# A nanobody against a HEPN domain-containing protein

The starting design is a nanobody that sits against a mostly helical patch of a HEPN domain-containing protein from Eubacteriales. Every structure and outcome here is a computer prediction, not a measurement.

Target: MNPKSNKDEWYRFAEMYANTASFLLDNRKPPYDAVCYLSGLSAECAMKGFLLERNQGVPLPETHNLRELCQACAWFEDKFSHLLEDCQALGRFATPSGFPSFERASPEDAGHALKTAQSVLSQTLEQTQGPAMTL

Starting design: QVQLVETGGGSVQAGDSLTLSCAASERIFDDYIVGWYRQVPGKEREPVAALFPALRAINYADSVEGRFTISRDNAKNTMYLRMSSLKPEDTAVYYCAALTFDSGGKRRRYWGQGTQVTVSS

Backbone model:
Amino acid sequence: MNPKSNKDEWYRFAEMYANTASFLLDNRKPPYDAVCYLSGLSAECAMKGFLLERNQGVPLPETHNLRELCQACAWFEDKFSHLLEDCQALGRFATPSGFPSFERASPEDAGHALKTAQSVLSQTLEQTQGPAMTL
Amino acid sequence: QVQLVETGGGSVQAGDSLTLSCAASERIFDDYIVGWYRQVPGKEREPVAALFPALRAINYADSVEGRFTISRDNAKNTMYLRMSSLKPEDTAVYYCAALTFDSGGKRRRYWGQGTQVTVSS
């Protein structure tokens, strides 16, 4: 029962990060850097869940490179190819330690980052809604 | 522009082994995402095995895990699929495939012509 081996845990965190980023963006004074950072985490979790579902015999890669993850997803689902440049741009905000880059995100950066995360999540959910899990 | 040529297909009995080869016209196997798909008539192509060089990872479909092995020889510019314990369900046209993205992010996907594998009971 390793959580890192459970695709549903990856999707759960991906949704949680995207929802949190969306909530923060709706604030009167949005913390644009935090929106970008959480959007990056959401996209990473979503793509890792997607690859875990299809990864037989080899451990899930430990990379945080969103472009490389998106390329691997595109092997299985060509529609990820449309997200490649967006995932590369989103990767600019990915800091594995969470330590600040001190490079300020603009409102446009945050909007684009969140939209990218939501698109990645939507694409993974479209392809991974396998056996219905009754809630 | 990249050309992929499969060889090694044929007819075998259930339980036999067969090795497929994929030769590429360019040096790609240490850089591109590469692998094998198969197609049964009337069905869509399905992924069988893949190499992800950037991730240093290998993927196998559930149906072939433990029976098939993907490998490469960069010096020969050739990729292999070693298929053991073959079953009638493995009967399909097998395609070598490669995927890369250019500097502008445009997807480049290449397919071989396919090679028939037939497994008789």
């Amino acid at each position: 029962m390793n959580p890192k081996s459970n695709k549903d845990e990856w999707y759960r965190f991906a949704e949680m990060y995207a929802n949190t980023a969306s909530f923060l963006l709706d604030n009167r004074k949005p913390p644009y850097d935090a929106v970008c950072y959480l959007s990056g985490l959401s996209a990473e979790c979503a793509m890792k869940g997607f690859l875990l579902e299809r990864n037989q015999g080899v451990p899930l890669p430990e990379t945080h490179n969103l472009r490389e993850l998106c390329q691997a997803c595109a092997w299985f689902e060509d529609k990820f190819s449309h997200l490649l440049e967006d995932c590369q741009a989103l990767g600019r905000f990915a800091t594995p330690s969470g330590f600040p880059s001190f490079e300020r995100a603009s409102p446009e950066d945050a909007g684009h980052a969140l939209k990218t995360a939501q698109s990645v999540l939507s694409q993974t959910l479209e392809q991974t809604q396998g056996p219905a899990m009754t809630l | 522009q990249v050309q992929l040529v499969e060889t090694g297909g044929g007819s075998v009995q259930a339980g036999d082994s067969l090795t497929l080869s994929c030769a590429a016209s360019e040096r790609i196997f240490d850089d591109y995402i590469v692998g094998w798909y198969r197609q049964v008539p009337g069905k869509e192509r399905e992924p069988v095995a893949a190499l992800f060089p950037a991730l240093r990872a290998i993927n196998y479909a559930d149906s072939v895990e433990g029976r098939f092995t993907i490998s490469r020889d960069n010096a020969k510019n050739t990729m292999y699929l070693r298929m053991s314990s073959l079953k009638p369900e493995d009967t399909a046209v097998y395609y070598c495939a490669a995927l890369t993205f250019d500097s502008g992010g445009k997807r480049r996907r290449y397919w071989g012509q396919g090679t028939q594998v037939t497994v008789s009971s």

Numbering runs sequentially along each chain, without an antibody scheme. Binder residues I33, Y37, A50, F52, A97 and L99 gather around target W75, and Y37 also hydrogen-bonds to its backbone. CDR2 extends toward target R54, P61 and E68, while CDR3 reaches target D78, S81 and L84.

Each step changes the binder and is compared with the baseline, the best design so far.

## CDR3 and CDR2 contacts

Problem: Binder F101, in CDR3, rests against target Q71, S81 and L84. What does F101R do?

Solution: It is predicted to diminish binding sharply, and the baseline stays. No reliable pose emerges. A charged, flexible side chain probably cannot replace the ring's nonpolar contact with target L84.

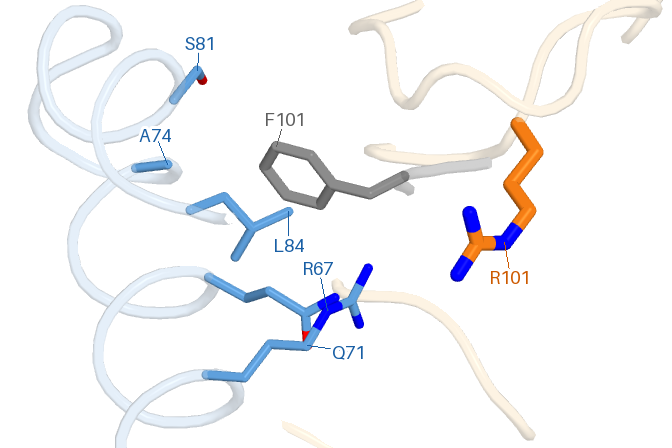
F101R laid onto the baseline pose near target Q71, S81 and L84, with the old side chain gray, the new one orange and target residues blue. Each close-up shows one of several predicted models, with close polar atoms joined by dashes; the text follows the consensus of the predictions, so the two can differ.

Problem: Binder N59, in CDR2, hydrogen-bonds to the backbone of target R54 and touches target F76. How does N59V fare?

Solution: The predicted loss is large, and the binder's placement becomes uncertain. Valine has no side-chain group for the hydrogen bond, which is the likely cost.

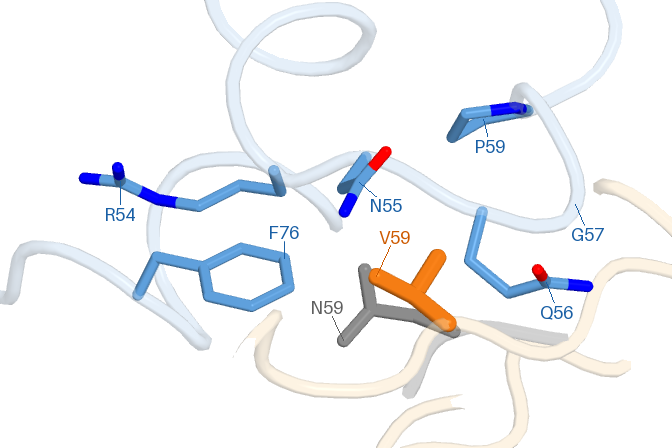
N59V with target R54, N55 and F76.

Problem: Binder R109, in CDR3, forms a salt bridge with target D78 and a hydrogen bond to the backbone of target A74. What follows from R109Y?

Solution: The modelled interaction gets much weaker, with no dependable pose. Tyrosine lacks the positive charge and probably cannot serve both partners as arginine does.

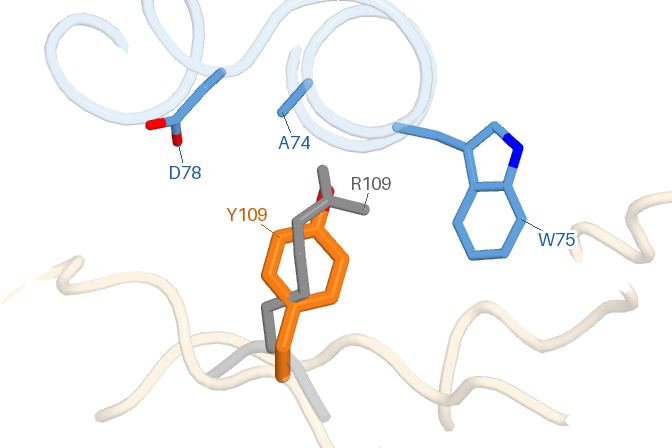
R109Y with target A74, W75 and D78.

Problem: Binder L55, in CDR2, lies against target P61 and E68. What happens with L55R?

Solution: A large loss is predicted, and the complex is no longer well defined. Arginine could in principle pair with target E68, but leucine's compact, nonpolar fit against the proline seems to matter more.

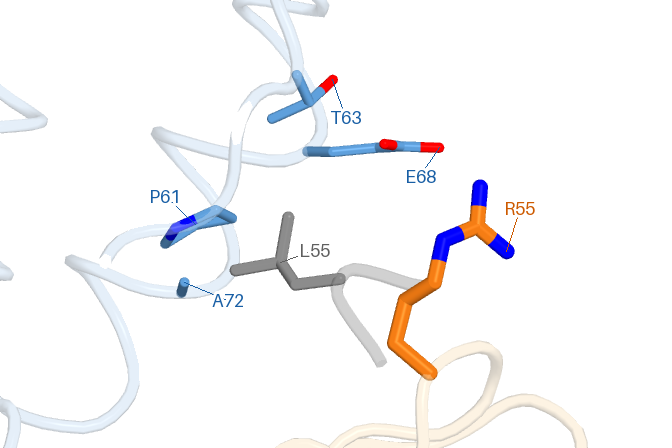
L55R laid onto the baseline pose near target P61, T63 and E68.

Problem: Binder F52, in CDR2, contacts target A72, W75 and F76. What is the effect of F52V?

Solution: It is predicted to diminish binding greatly and leaves the pose in doubt. Valine is also nonpolar, but is probably too short to span the surface the ring covers.

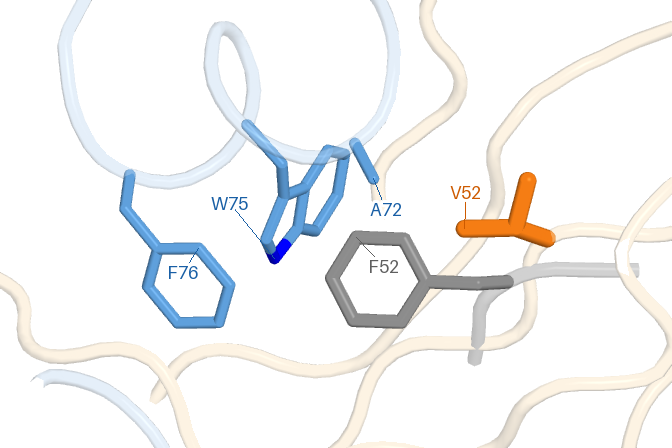
F52V with target A72, W75 and F76.

## Near target L84, F76 and W75

Problem: F101Y adds a hydroxyl to the binder ring that meets target Q71, S81 and L84. How does the interface respond?

Solution: The modelled interaction weakens severely, and no trustworthy placement remains. The hydroxyl may lack room or a polar partner, though there are no contacts to confirm this.

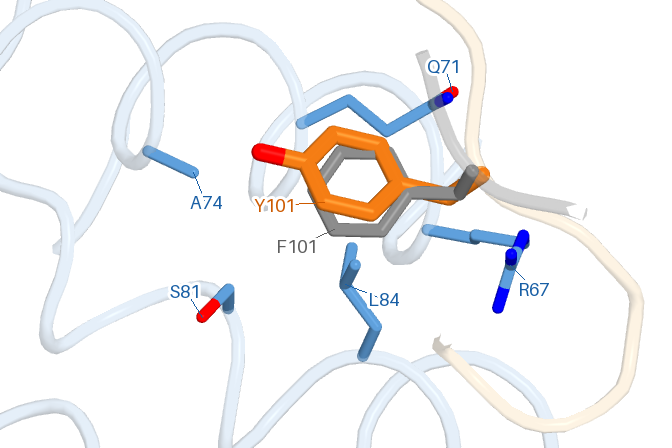
F101Y with target Q71, S81 and L84.

Problem: F101V puts a small, branched side chain in place of that same ring beside target L84. What is the result?

Solution: This is another large predicted loss, without a settled pose. Nonpolar character alone appears insufficient, so the ring's reach and shape probably count too.

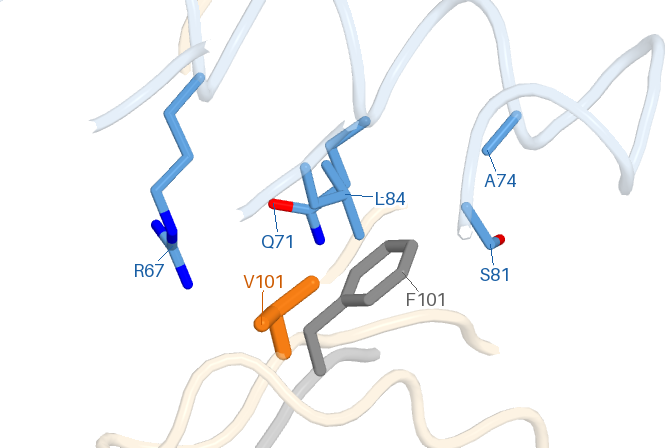
F101V with target Q71, S81 and L84.

Problem: N59P replaces the binder asparagine that bonds to the backbone of target R54 and touches target F76. Where does that leave the design?

Solution: Predicted binding falls steeply, and the docking is unreliable. Like valine, proline cannot make the side-chain hydrogen bond, and it may also strain the binder's backbone.

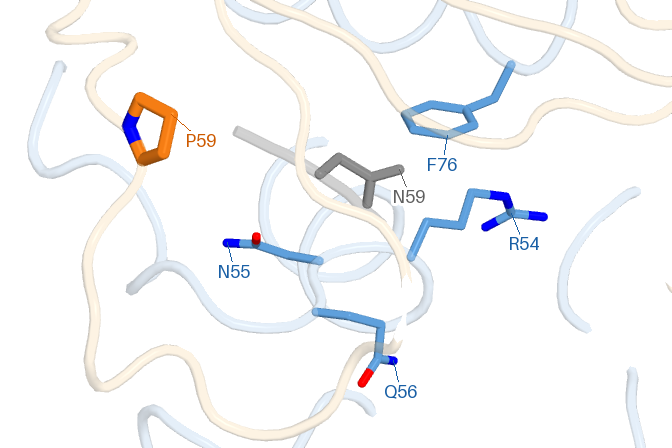
N59P laid onto the baseline pose near target R54, N55 and F76.

Problem: Binder A50, in CDR2, touches target W75 with its methyl group. What does A50L bring?

Solution: It brings a large predicted loss and no convincing pose. Leucine probably takes up space that the target's tryptophan needs.

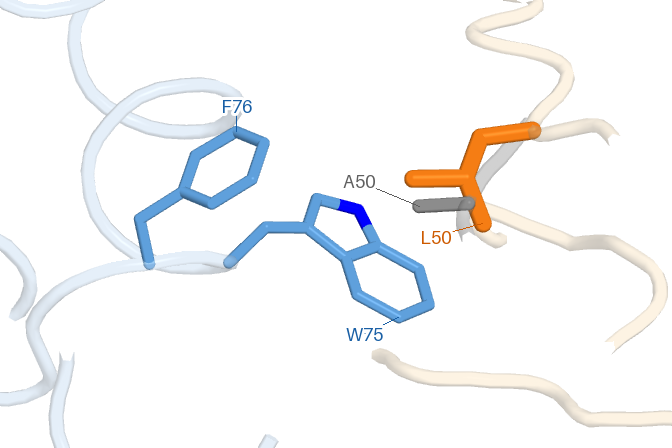
A50L with target W75 and F76.

## The CDR3 loop

Problem: F101Q offers an uncharged amide where the binder's ring meets target Q71, S81 and L84. How does it compare?

Solution: The modelled interaction gets weaker, though less drastically than with the other replacements here. Binder Q101 only grazes target R67, while binder R107 gains contact with target L84 and loses its salt bridge to target D78. Every replacement tried suggests that this site favors phenylalanine's flat, wholly nonpolar ring. The starting design is still the baseline.

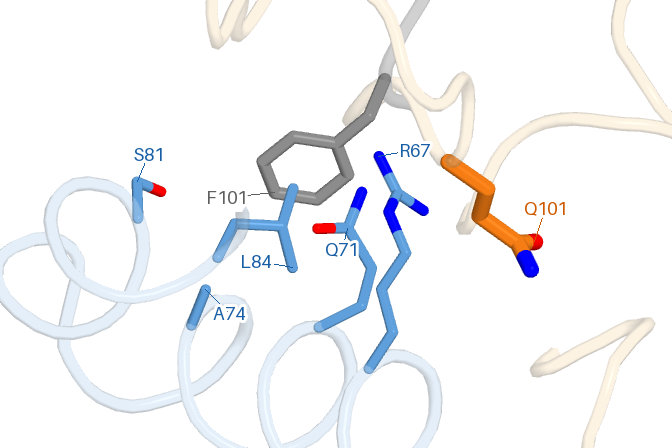
F101Q with target R67, Q71, S81 and L84.

Problem: Binder R107 makes a salt bridge with target D78 and touches target S81. What comes of R107L?

Solution: It is predicted to boost binding and joins the baseline. The salt bridge goes, and binder L107 settles against target L84, while binder F101 trades contact with target S81 for target R67. Pairing the leucines probably buries enough nonpolar surface to outweigh the lost bridge, especially as binder R109 still pairs with target D78.

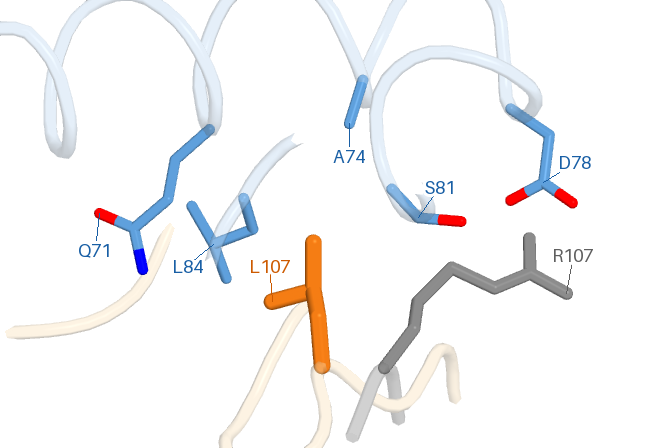
R107L with target D78, S81 and L84.

Problem: Binder A97 contacts target W75. With R107L in place, what does A97V do?

Solution: The result is a predicted gain, and A97V is carried forward too. Binder V97 still meets target W75, while binder F101 loses its contact with target R67. With no new partner to explain the gain, the likely reason is that valine's extra methyl groups fill space beside the tryptophan.

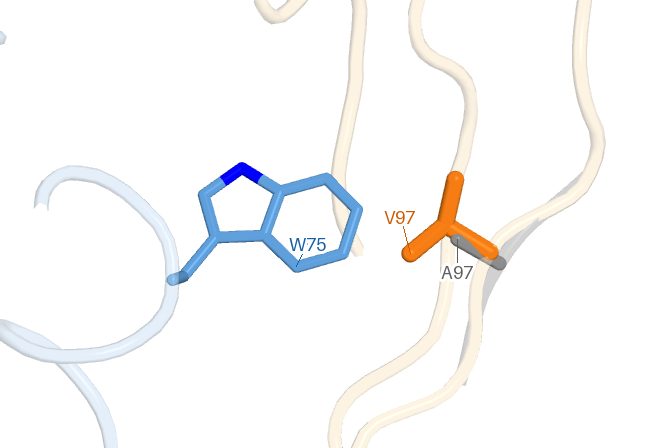
A97V with target W75.

## CDR1 and CDR2 positions

Problem: Binder G35, in CDR1, only brushes target W75. How does G35F fare against the A97V/R107L baseline?

Solution: The modelled interaction gets far weaker, and the pose is uncertain. Glycine's lack of a side chain may be what leaves room for the target's ring.

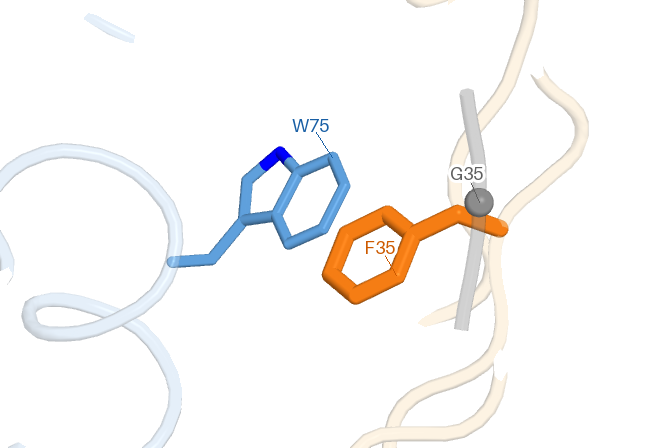
G35F with target W75.

Problem: Binder I58, in CDR2, has no consistent contact with the target. What happens with I58T?

Solution: Predicted binding is essentially unchanged, so the baseline is kept. Binder T58 makes only a glancing contact with target V58, which suggests that this position contributes little to the interface.

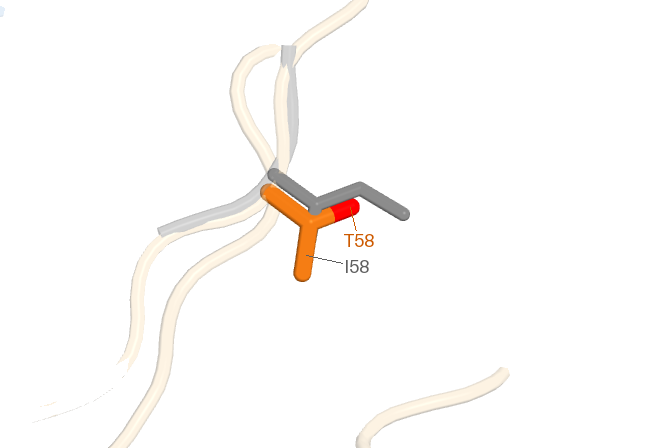
I58T, with no target residue close enough to be drawn.

Problem: G35E places a negative charge where the binder's glycine skims target W75. What is the outcome?

Solution: It is predicted to diminish binding heavily, with no clear placement. Crowding probably applies here as it does with phenylalanine, and burying a charge may add to the cost.

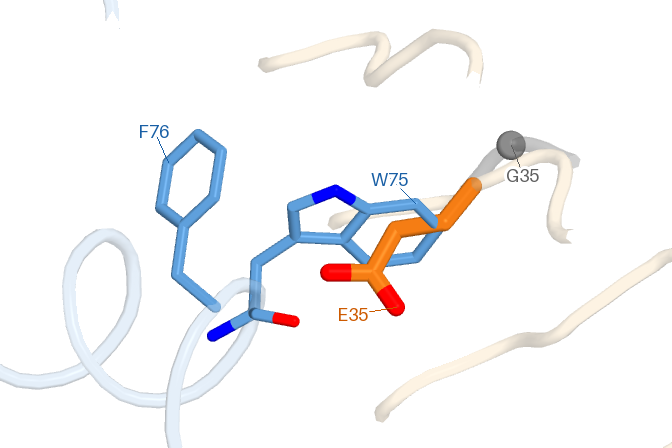
G35E laid onto the baseline pose near target W75 and F76.

Problem: G35R puts a long, positive side chain at the same lightly touching position beside target W75. How does it do?

Solution: The predicted loss is again large, and no stable pose is found. Aromatic, acidic and basic side chains all fare alike here, pointing to lack of space as the likely shared cause.

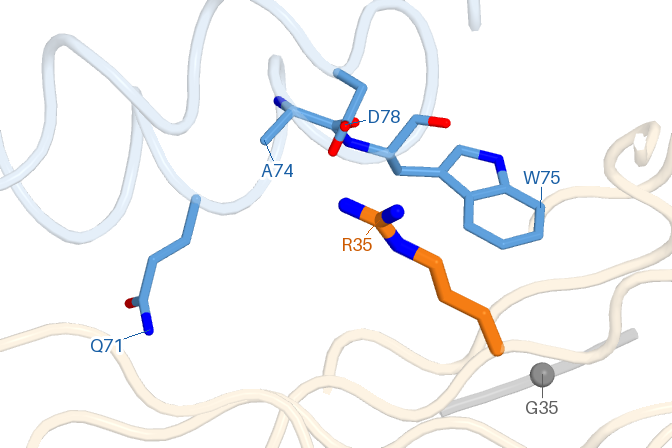
G35R with target A74, W75 and D78.

## The interface as a whole

The best design is A97V/R107L. It is predicted to bind much more strongly than the starting design, and its modelled interface is moderately confident.

Final design: QVQLVETGGGSVQAGDSLTLSCAASERIFDDYIVGWYRQVPGKEREPVAALFPALRAINYADSVEGRFTISRDNAKNTMYLRMSSLKPEDTAVYYCVALTFDSGGKLRRYWGQGTQVTVSS

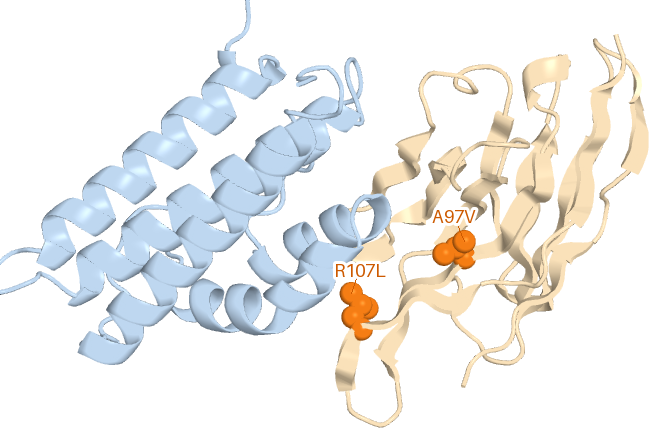
The whole final complex, with the target pale blue, the binder pale orange and the changed side chains V97 and L107 as orange spheres.

The predictions favor a close nonpolar fit around target W75 and F76. That means a broad ring at binder F52, a modest valine at 97, and little or no side chain at A50 and G35. Binder I33, Y37, P47 and L99 also line this patch, but are untested.

Toward target L84, the predictions favor binder F101 and L107, and beside target P61 they favor binder L55. The polar contacts worth keeping are binder N59 with the backbone of target R54, and binder R109 with target D78 and the nearby backbone.

The changes to avoid, on these predictions, are bulk at binder positions 35 and 50, a shorter side chain at 52, arginine at 55, and replacement of F101, N59 or R109. A salt bridge is best judged by its setting: the one from binder position 109 appears important, while position 107 is better spent on nonpolar contact.